Antibody Fv variants against a Prevotellaceae immunity protein

The target was an Immunity protein 30 domain-containing protein from Prevotellaceae, and the sequence used may represent a single domain of it.

Target sequence: MRTVHLERENENQSLIAINKDDEVEDSFCYKLFELGEFDVAKIQELVSYVSLNVLNNNEKNVLKWIIQGVNSCFAYHKDANDYYVIKNYSKKIEDKWGMEWEVVLNAALV

Starting Fv: VH: QVQLQESGPGLVKPSQTLSLTCSFSGFPLFADHSPWGWIRQPSGKGLEWLAHIYHNGVAYYNPSLKSRLTISKDTSKNQVSLKITSVTAADTAVYFCAHEDVLFFGYGYWGQGTLVTVSS VL: DIQMTQSTSSLSASVGDRVTITCRASQSIYKWLNWYQQKPGKAVKLLIYYASSLQSGVPSRFSGSGSGTDYTLTISSLQQEDFATYFCQQDYDIPFTFGQGTKLEIK

Backbone model:
Amino acid sequence: MRTVHLERENENQSLIAINKDDEVEDSFCYKLFELGEFDVAKIQELVSYVSLNVLNNNEKNVLKWIIQGVNSCFAYHKDANDYYVIKNYSKKIEDKWGMEWEVVLNAALV
Amino acid sequence: QVQLQESGPGLVKPSQTLSLTCSFSGFPLFADHSPWGWIRQPSGKGLEWLAHIYHNGVAYYNPSLKSRLTISKDTSKNQVSLKITSVTAADTAVYFCAHEDVLFFGYGYWGQGTLVTVSS
Amino acid sequence: DIQMTQSTSSLSASVGDRVTITCRASQSIYKWLNWYQQKPGKAVKLLIYYASSLQSGVPSRFSGSGSGTDYTLTISSLQQEDFATYFCQQDYDIPFTFGQGTKLEIK
């Protein structure tokens, strides 16, 4: 009889990759892309992780997707013809993203 | 290890330009991308936000003072400066520089403040 | 401008007391509310940001709560070093205005 055990890898593997996991509905990207909720604590964890670790190629590819997705969400929010809304939108959060967090995340891609 | 230090003239005559400098050191890798601000406090009174500036030169000012304020950053000298033109006695205050960390919100780092008195 | 009101300018309390300081915004600020501590001759210290997030190095006896226009800072068991003036500040929209302050004094 074959027993299959699914174990999560250590905490470092998943802070970036978890955002593409369809089964994780409390990730930063799920909350923002699907629910229109910009989770400040989750993005702080992501930025901290990225600033402290060297990323592998898969992590870099997912991070590019995250950055592009967040920028798209701000664009959709401001588009009068789009129904997507960031429920807790503020100029403060958009400035923090574009001037600080996005810069840190992009630095990890080089 | 993180330090901010304000430097100012102490005494300024009415109608002159007040110039303040904040020198900073000990900040981590991405500190240059986070905003640096100026806040003032008249004696026995509350705090008044004046301005802050980002690394890319984007600056926001208190609209009530905007025509008199200029904030600038010299990254090569680790300095942020504030100028206030046409000062009056109402500009007498302790002036603080402050910094918002890239990971957090709010001004997590403050200098000790420097008193500026506007008097004839 | 968004006006921040701390209705109590001065509050007396004893070591060990639970203290609550309130702050009200003139419009919704969506939890973009910070709390600072100021002591004479000392640098201002950030305690709480984004309504309820505790700044690094701040004792766990400090907590923040609130939403919309109404926010509170709570000190669960007052210590000798907590006697100071406390300011709220909104950073939702410029100018990032402060409340008038609440001075916490020894009883």

The site was mostly helical, comprising target residues between Val40 and Ser48 and between Lys91 and Ala107, together with the loop from Lys87 to Ser90. It mixed nonpolar side chains with charged and polar ones. All structures here were computed, and each outcome reflects a predicted interface score, with no affinity measured.

Binder residues carry the prefix H: for the heavy chain or L: for the light chain, and residues without a prefix belong to the target. Numbering runs sequentially along each chain and follows no antibody scheme. Each variant was made from, and compared with, the best design up to that point, called the template.

Variant 1. H:H33L, in CDR-H1, was far superior to the starting design by the score. The histidine had rested against target Val103, and the leucine kept that contact while also lying against Glu100. Nearby, H:Tyr54 and H:Val102 gave up their packing with Glu100, as did H:Tyr60 with Asp95. A fully nonpolar side chain probably suited the valine and the aliphatic stem of the glutamate better than a polar imidazole did. This variant became the template.

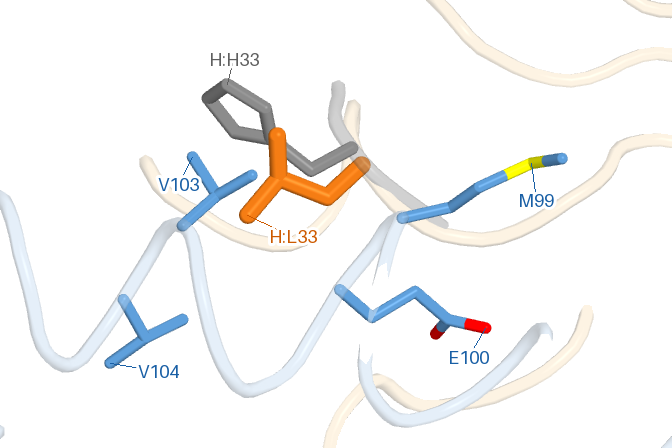
H:H33L beside target Met99, Glu100, Val103 and Val104, with the old side chain in gray, the new one in orange and target residues in blue. These views use one predicted model apiece and draw its polar contacts as dashes; the discussion ignores those that don't recur across predictions.

Variant 2. Combining H:E100Y in CDR-H3 with the framework substitution L:Y49N gave a far inferior score. H:Glu100 had formed salt bridges with target Lys92 and Lys96, although it also sat near the like charge of target Glu100. The tyrosine leaned on that glutamate but had no charge to offer the lysines. In the light chain, L:Tyr49 had hydrogen-bonded to Gln44, which the shorter asparagine hardly reached. The pose shifted, taking H:Phe30 from Val104 to Ser51 and Ala108 and breaking the hydrogen bond from H:Ser34 to target Glu100. Either substitution, or both, could have been responsible, and neither was kept.

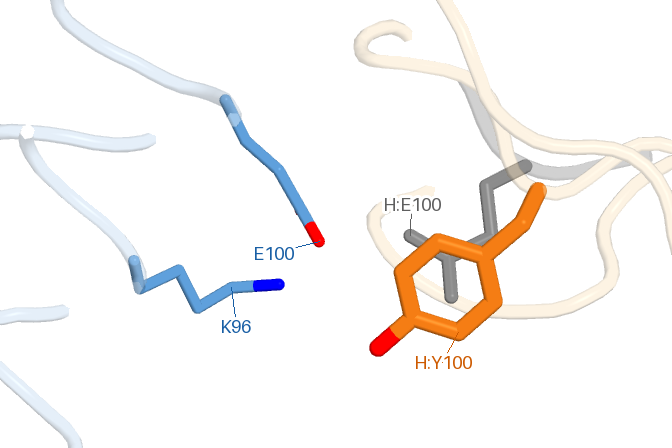
H:E100Y with target Lys96 and Glu100, the old binder superimposed on the new pose.

Variant 3. H:F104E, in CDR-H3, scored as inferior to the template. This position met the target through a backbone hydrogen bond to Lys96, which glutamate preserved, so the contacts did not explain the decline. The new negative charge formed no salt bridge with that lysine, and the template stayed as it was.

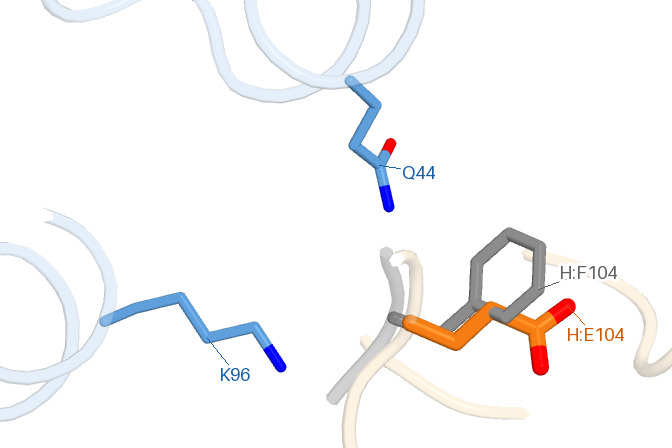
H:F104E with target Gln44 and Lys96.

Variant 4. With H:V102L in CDR-H3, the design was inferior by the score. The backbone of H:Val102 had hydrogen-bonded to target Lys96 and Trp101. Leucine kept the bond to Trp101 and added side-chain contact with Glu100 and Val104, but lost the bond to Lys96. Its neighbor H:Leu103 also left Ser48, while H:Tyr60 gained a hydrogen bond to Lys91. The larger side chain may have nudged the loop out of place, at a cost the extra packing did not repay. Valine was retained.

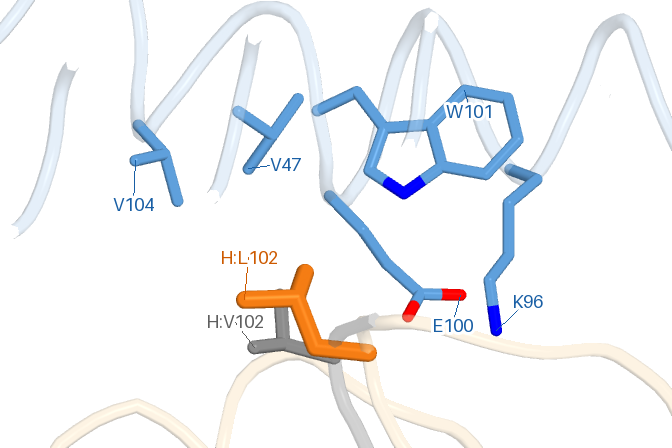
H:V102L among target Val47, Lys96, Glu100, Trp101 and Val104.

Variant 5. The CDR-H1 substitution H:S34K was inferior by the score. Serine had hydrogen-bonded to target Glu100, and lysine replaced that bond with packing and a salt bridge. However, it also brought a positive charge close to Lys96, which lost its hydrogen bonds to the backbone of H:Asp101 and H:Val102, and H:Leu33 lost contact with Glu100. Because the target's acid and base lay close together, pairing with one apparently disturbed the other. The substitution was dropped.

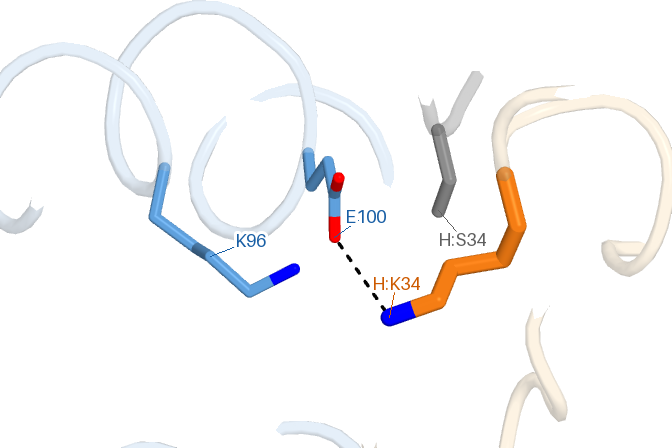
H:S34K with target Lys96 and Glu100.

Variant 6. H:Y60T in CDR-H2 and H:D101G in CDR-H3 together produced an inferior score. H:Tyr60 had hydrogen-bonded to target Asp95, whereas the much shorter threonine made no lasting contact. Glycine kept the backbone hydrogen bond that H:Asp101 had made to Lys96, although the adjacent H:Val102 lost its own bond to that lysine. The missing tyrosine bond was a plausible cause, but this comparison could not separate the substitutions. The template was unchanged.

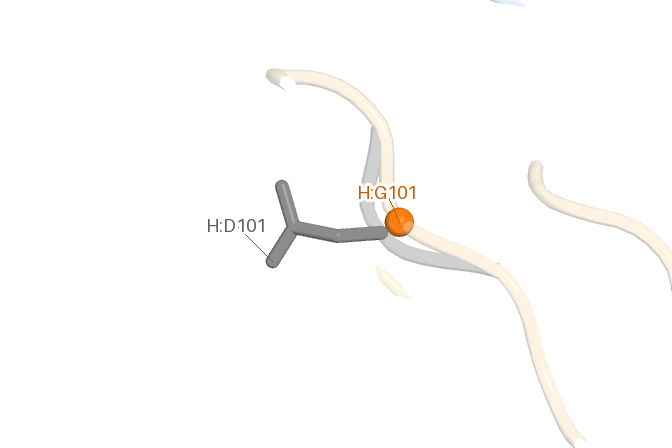
H:D101G, with no target residue near enough to be drawn.

Variant 7. H:S34H was far inferior by the score. The template's serine had hydrogen-bonded to target Glu100, but with histidine the Fv could not be placed reliably on the target, leaving no new contacts to interpret. Taken with the lysine result, this suggested that the position had room only for a small side chain. Serine stayed.

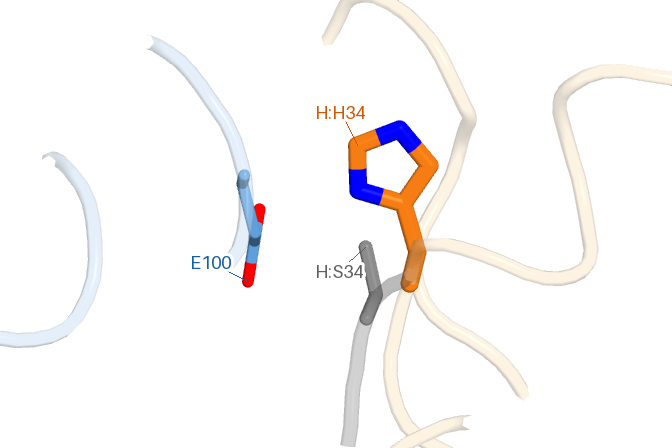
H:S34H with target Glu100.

Variant 8. H:F30Y, in CDR-H1, left the score essentially unchanged. Phenylalanine had covered target Val104 and Ala107, and tyrosine kept only the contact with Val104. An aromatic ring against the valine seemed sufficient, with the hydroxyl adding no evident benefit on this nonpolar surface. The template kept phenylalanine.

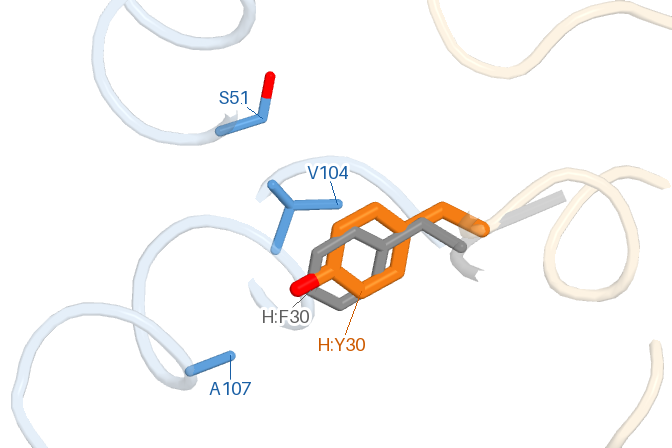
H:F30Y near target Ser51, Val104 and Ala107.

Variant 9. By the score, the CDR-H2 substitution H:H52Y was about level with the template. Histidine had only grazed target Lys92, and tyrosine was similarly marginal against Lys92 and Asp95. Elsewhere, H:Tyr54 gained contact with Asp95 and Glu100, and L:Tyr49 with Gln44, while L:Trp32 lost its hydrogen bond to Ser90 and its packing with Lys92. These gains and losses may have offset each other. The substitution was not carried forward.

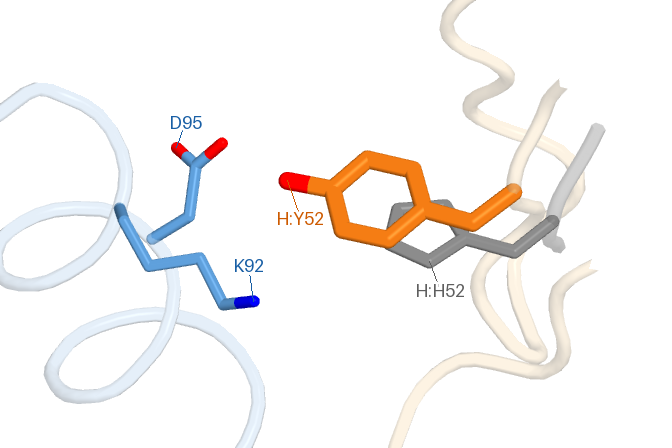
H:H52Y near target Lys92 and Asp95.

Variant 10. H:L103V, in CDR-H3, gave a far inferior score. Leucine had extended to target Val47 and Ser48. Valine preserved the backbone hydrogen bond to Gln44, but its side chain settled against that glutamine and no longer reached the next turn of the helix. Since both residues are hydrophobic, the large penalty probably reflected length and branching. Leucine was retained.

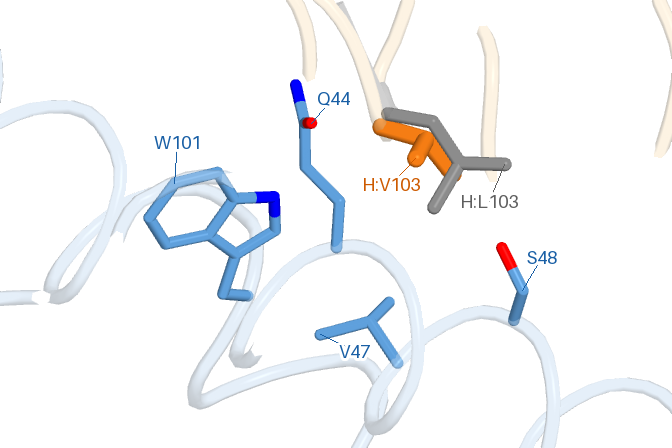
H:L103V with target Gln44, Val47, Ser48 and Trp101.

Variant 11. H:V102T proved inferior by the score. Threonine kept the backbone hydrogen bonds to target Lys96 and Trp101, so no lost contact accounted for the result. It has nearly the shape of valine, with a hydroxyl in place of a methyl, and that polar group may have been costly to shield from water near Trp101 and Val104. Valine remained, having outscored both a larger and a more polar replacement.

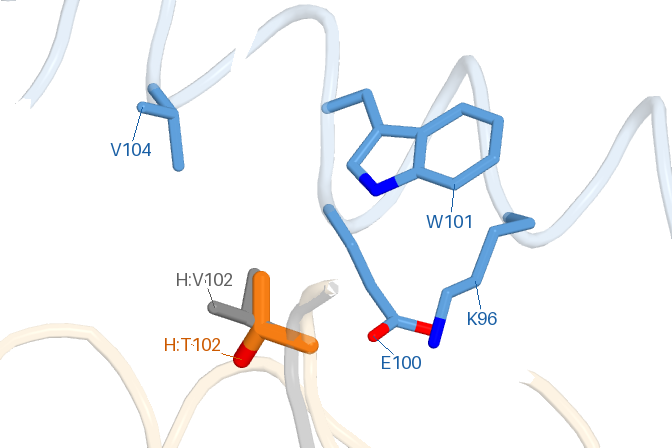
H:V102T among target Lys96, Glu100, Trp101 and Val104.

Variant 12. Pairing H:F104E with L:I94Y in CDR-L3 made the design superior by the score. H:Glu104 again simply preserved the backbone bond to target Lys96. L:Ile94 had made no stable contact, whereas the tyrosine lay against Lys91, which H:Tyr60 now also touched. H:Tyr54 regained Glu100, and L:Trp32 picked up Val40 while losing its Ser90 hydrogen bond and Lys92 packing. H:F104E alone had been inferior on this same template, so the gain pointed to L:I94Y, perhaps because an aromatic ring offers a broad face to the methylene chain of a lysine. The tyrosine was not tested alone, and both substitutions entered the template.

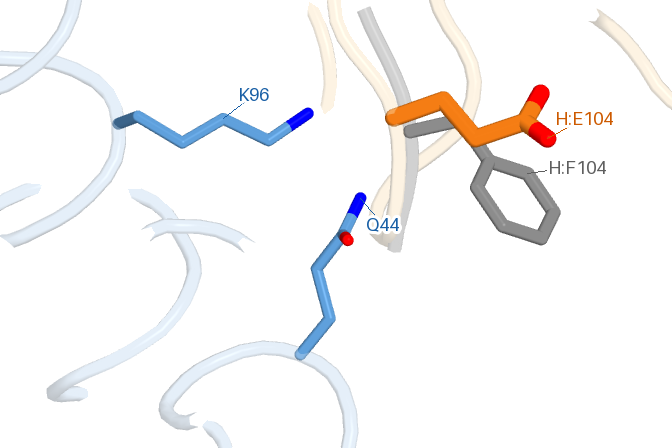
H:F104E alongside target Gln44 and Lys96.

Variant 13. L:Y30D, in CDR-L1, was inferior to the new template by the score. Tyrosine had brushed target Lys87 and Asn88, and aspartate made only glancing contact with Lys87 and Tyr89, forming no salt bridge. Such faint contacts offered little explanation for the decline. Tyrosine was kept.

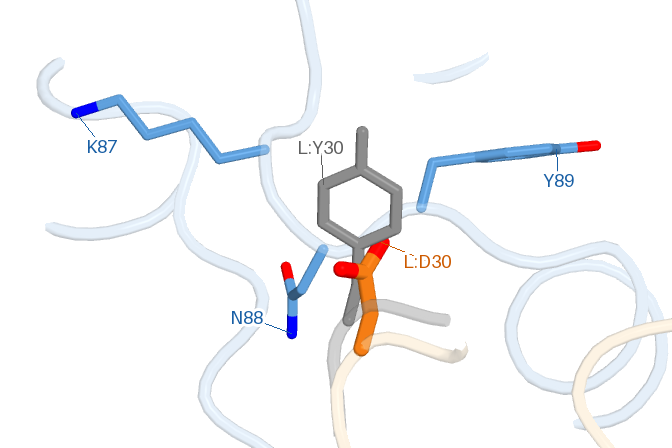
L:Y30D near target Lys87, Asn88 and Tyr89.

Variant 14. H:D101G on its own was superior by the score. The backbone hydrogen bond to target Lys96 persisted without the aspartate side chain, and the surrounding contacts rearranged. H:Glu100 came to rest against Lys92 and was no longer close to the like charge of target Glu100. H:Leu103 and H:Phe105 gained contact with Gln44, although the phenylalanine left Lys92 and Ile93. Glycine's flexibility, or the removal of a charge from an acidic loop, may have let CDR-H3 seat better. The result cast suspicion on H:Y60T in variant 6, though the templates differed. This variant became the template.

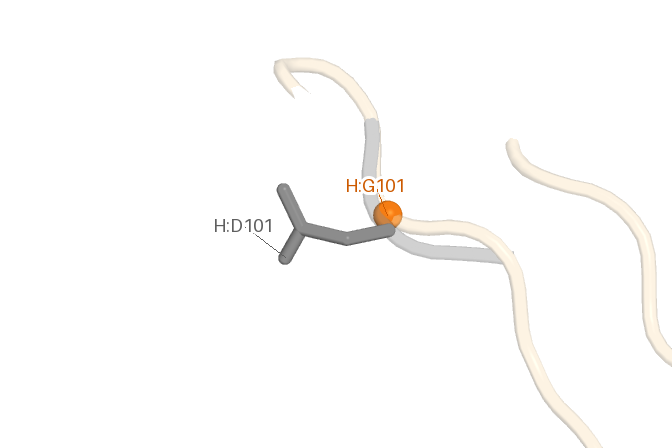
H:D101G, for which no target residue lay close enough to be shown.

Variant 15. H:S34K together with H:Y54G in CDR-H2 scored as far inferior. In the template, H:Ser34 had hydrogen-bonded to target Glu100, and H:Tyr54 had lain across Met99 and Glu100. The variant yielded no dependable model of the complex. Lysine had already been unfavorable on an earlier template, and removing the aromatic ring may have compounded the problem, but the share of each was unknown. Neither was kept.

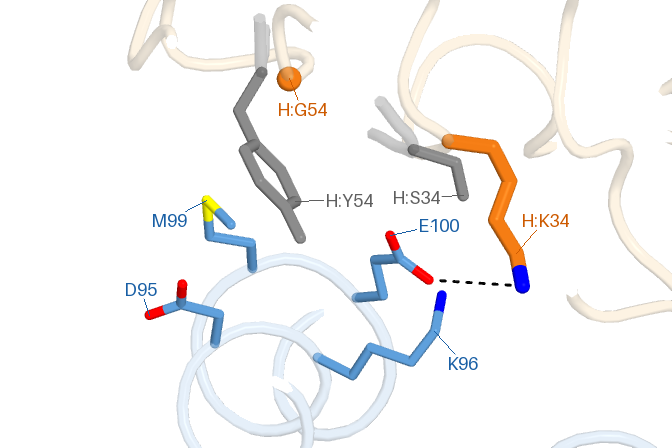
H:S34K and H:Y54G with target Asp95, Lys96, Met99 and Glu100.

Variant 16. The score for H:F105Q, in CDR-H3, was far inferior. Phenylalanine had nestled among target Val40, Gln44, Lys96 and Trp101, spanning both helical parts of the site, whereas glutamine merely skimmed Val40, Gln44 and Lys96. H:Gly101 lost its backbone bond to Lys96, H:Leu103 lost packing with Gln44, and H:Glu100 lost packing with Lys92 and again approached target Glu100. New contacts from H:His55 to the Met99 backbone and from L:Tyr30 to Asn88 did not compensate. The ring probably anchored the whole loop in a way that a flexible amide could not, and it was retained.

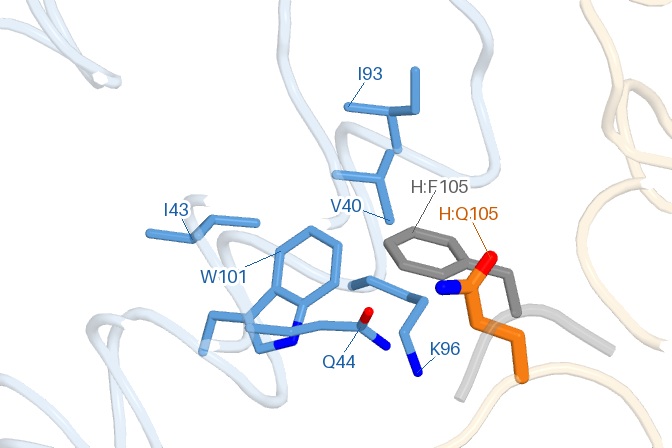
H:F105Q among target Val40, Ile43, Gln44, Ile93, Lys96 and Trp101.

The best design overall was variant 14, which carried H:H33L, H:D101G, H:F104E and L:I94Y. It was far superior to the start by the score, and its interface was predicted with confidence.

Final Fv: VH: QVQLQESGPGLVKPSQTLSLTCSFSGFPLFADLSPWGWIRQPSGKGLEWLAHIYHNGVAYYNPSLKSRLTISKDTSKNQVSLKITSVTAADTAVYFCAHEGVLEFGYGYWGQGTLVTVSS VL: DIQMTQSTSSLSASVGDRVTITCRASQSIYKWLNWYQQKPGKAVKLLIYYASSLQSGVPSRFSGSGSGTDYTLTISSLQQEDFATYFCQQDYDYPFTFGQGTKLEIK

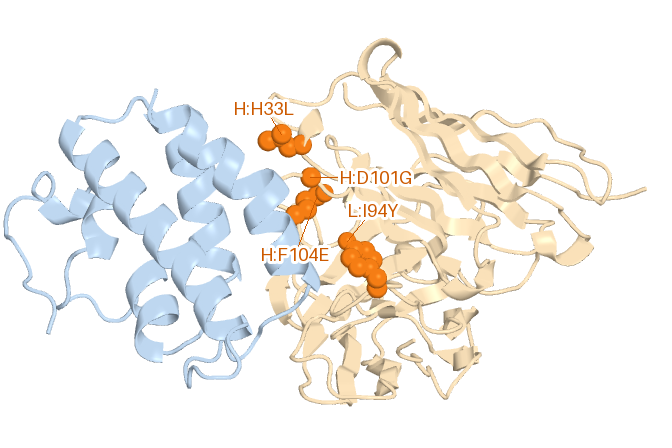
The whole final complex, with the target in pale blue, the binder in pale orange and the side chains that differ from the start as orange spheres.

The predictions favored a binder centered on CDR-H3, with backbone hydrogen bonds to target Gln44, Lys96 and Trp101. That loop did best with an aromatic ring at H:Phe105, the reach of H:Leu103 toward Val47, a compact nonpolar H:Val102 and, on the later template, glycine at H:101. H:Glu104 was carried along without evidence that it helped. Around the loop, the predictions favored hydrophobic H:Leu33 against Val103, small polar H:Ser34 at target Glu100, and aromatic L:Tyr94 against Lys91, while either phenylalanine or tyrosine served at H:30. The best model also paired H:Glu100 with Lys92, L:Tyr49 with Gln44, H:Tyr54 with Met99 and H:Tyr60 with Asp95, although these positions were changed only in combination. The changes to avoid, by these predictions, were bulk or positive charge at H:34, a larger or polar residue at H:102, a shorter one at H:103, a polar replacement for the ring at H:105, and aspartate at L:30.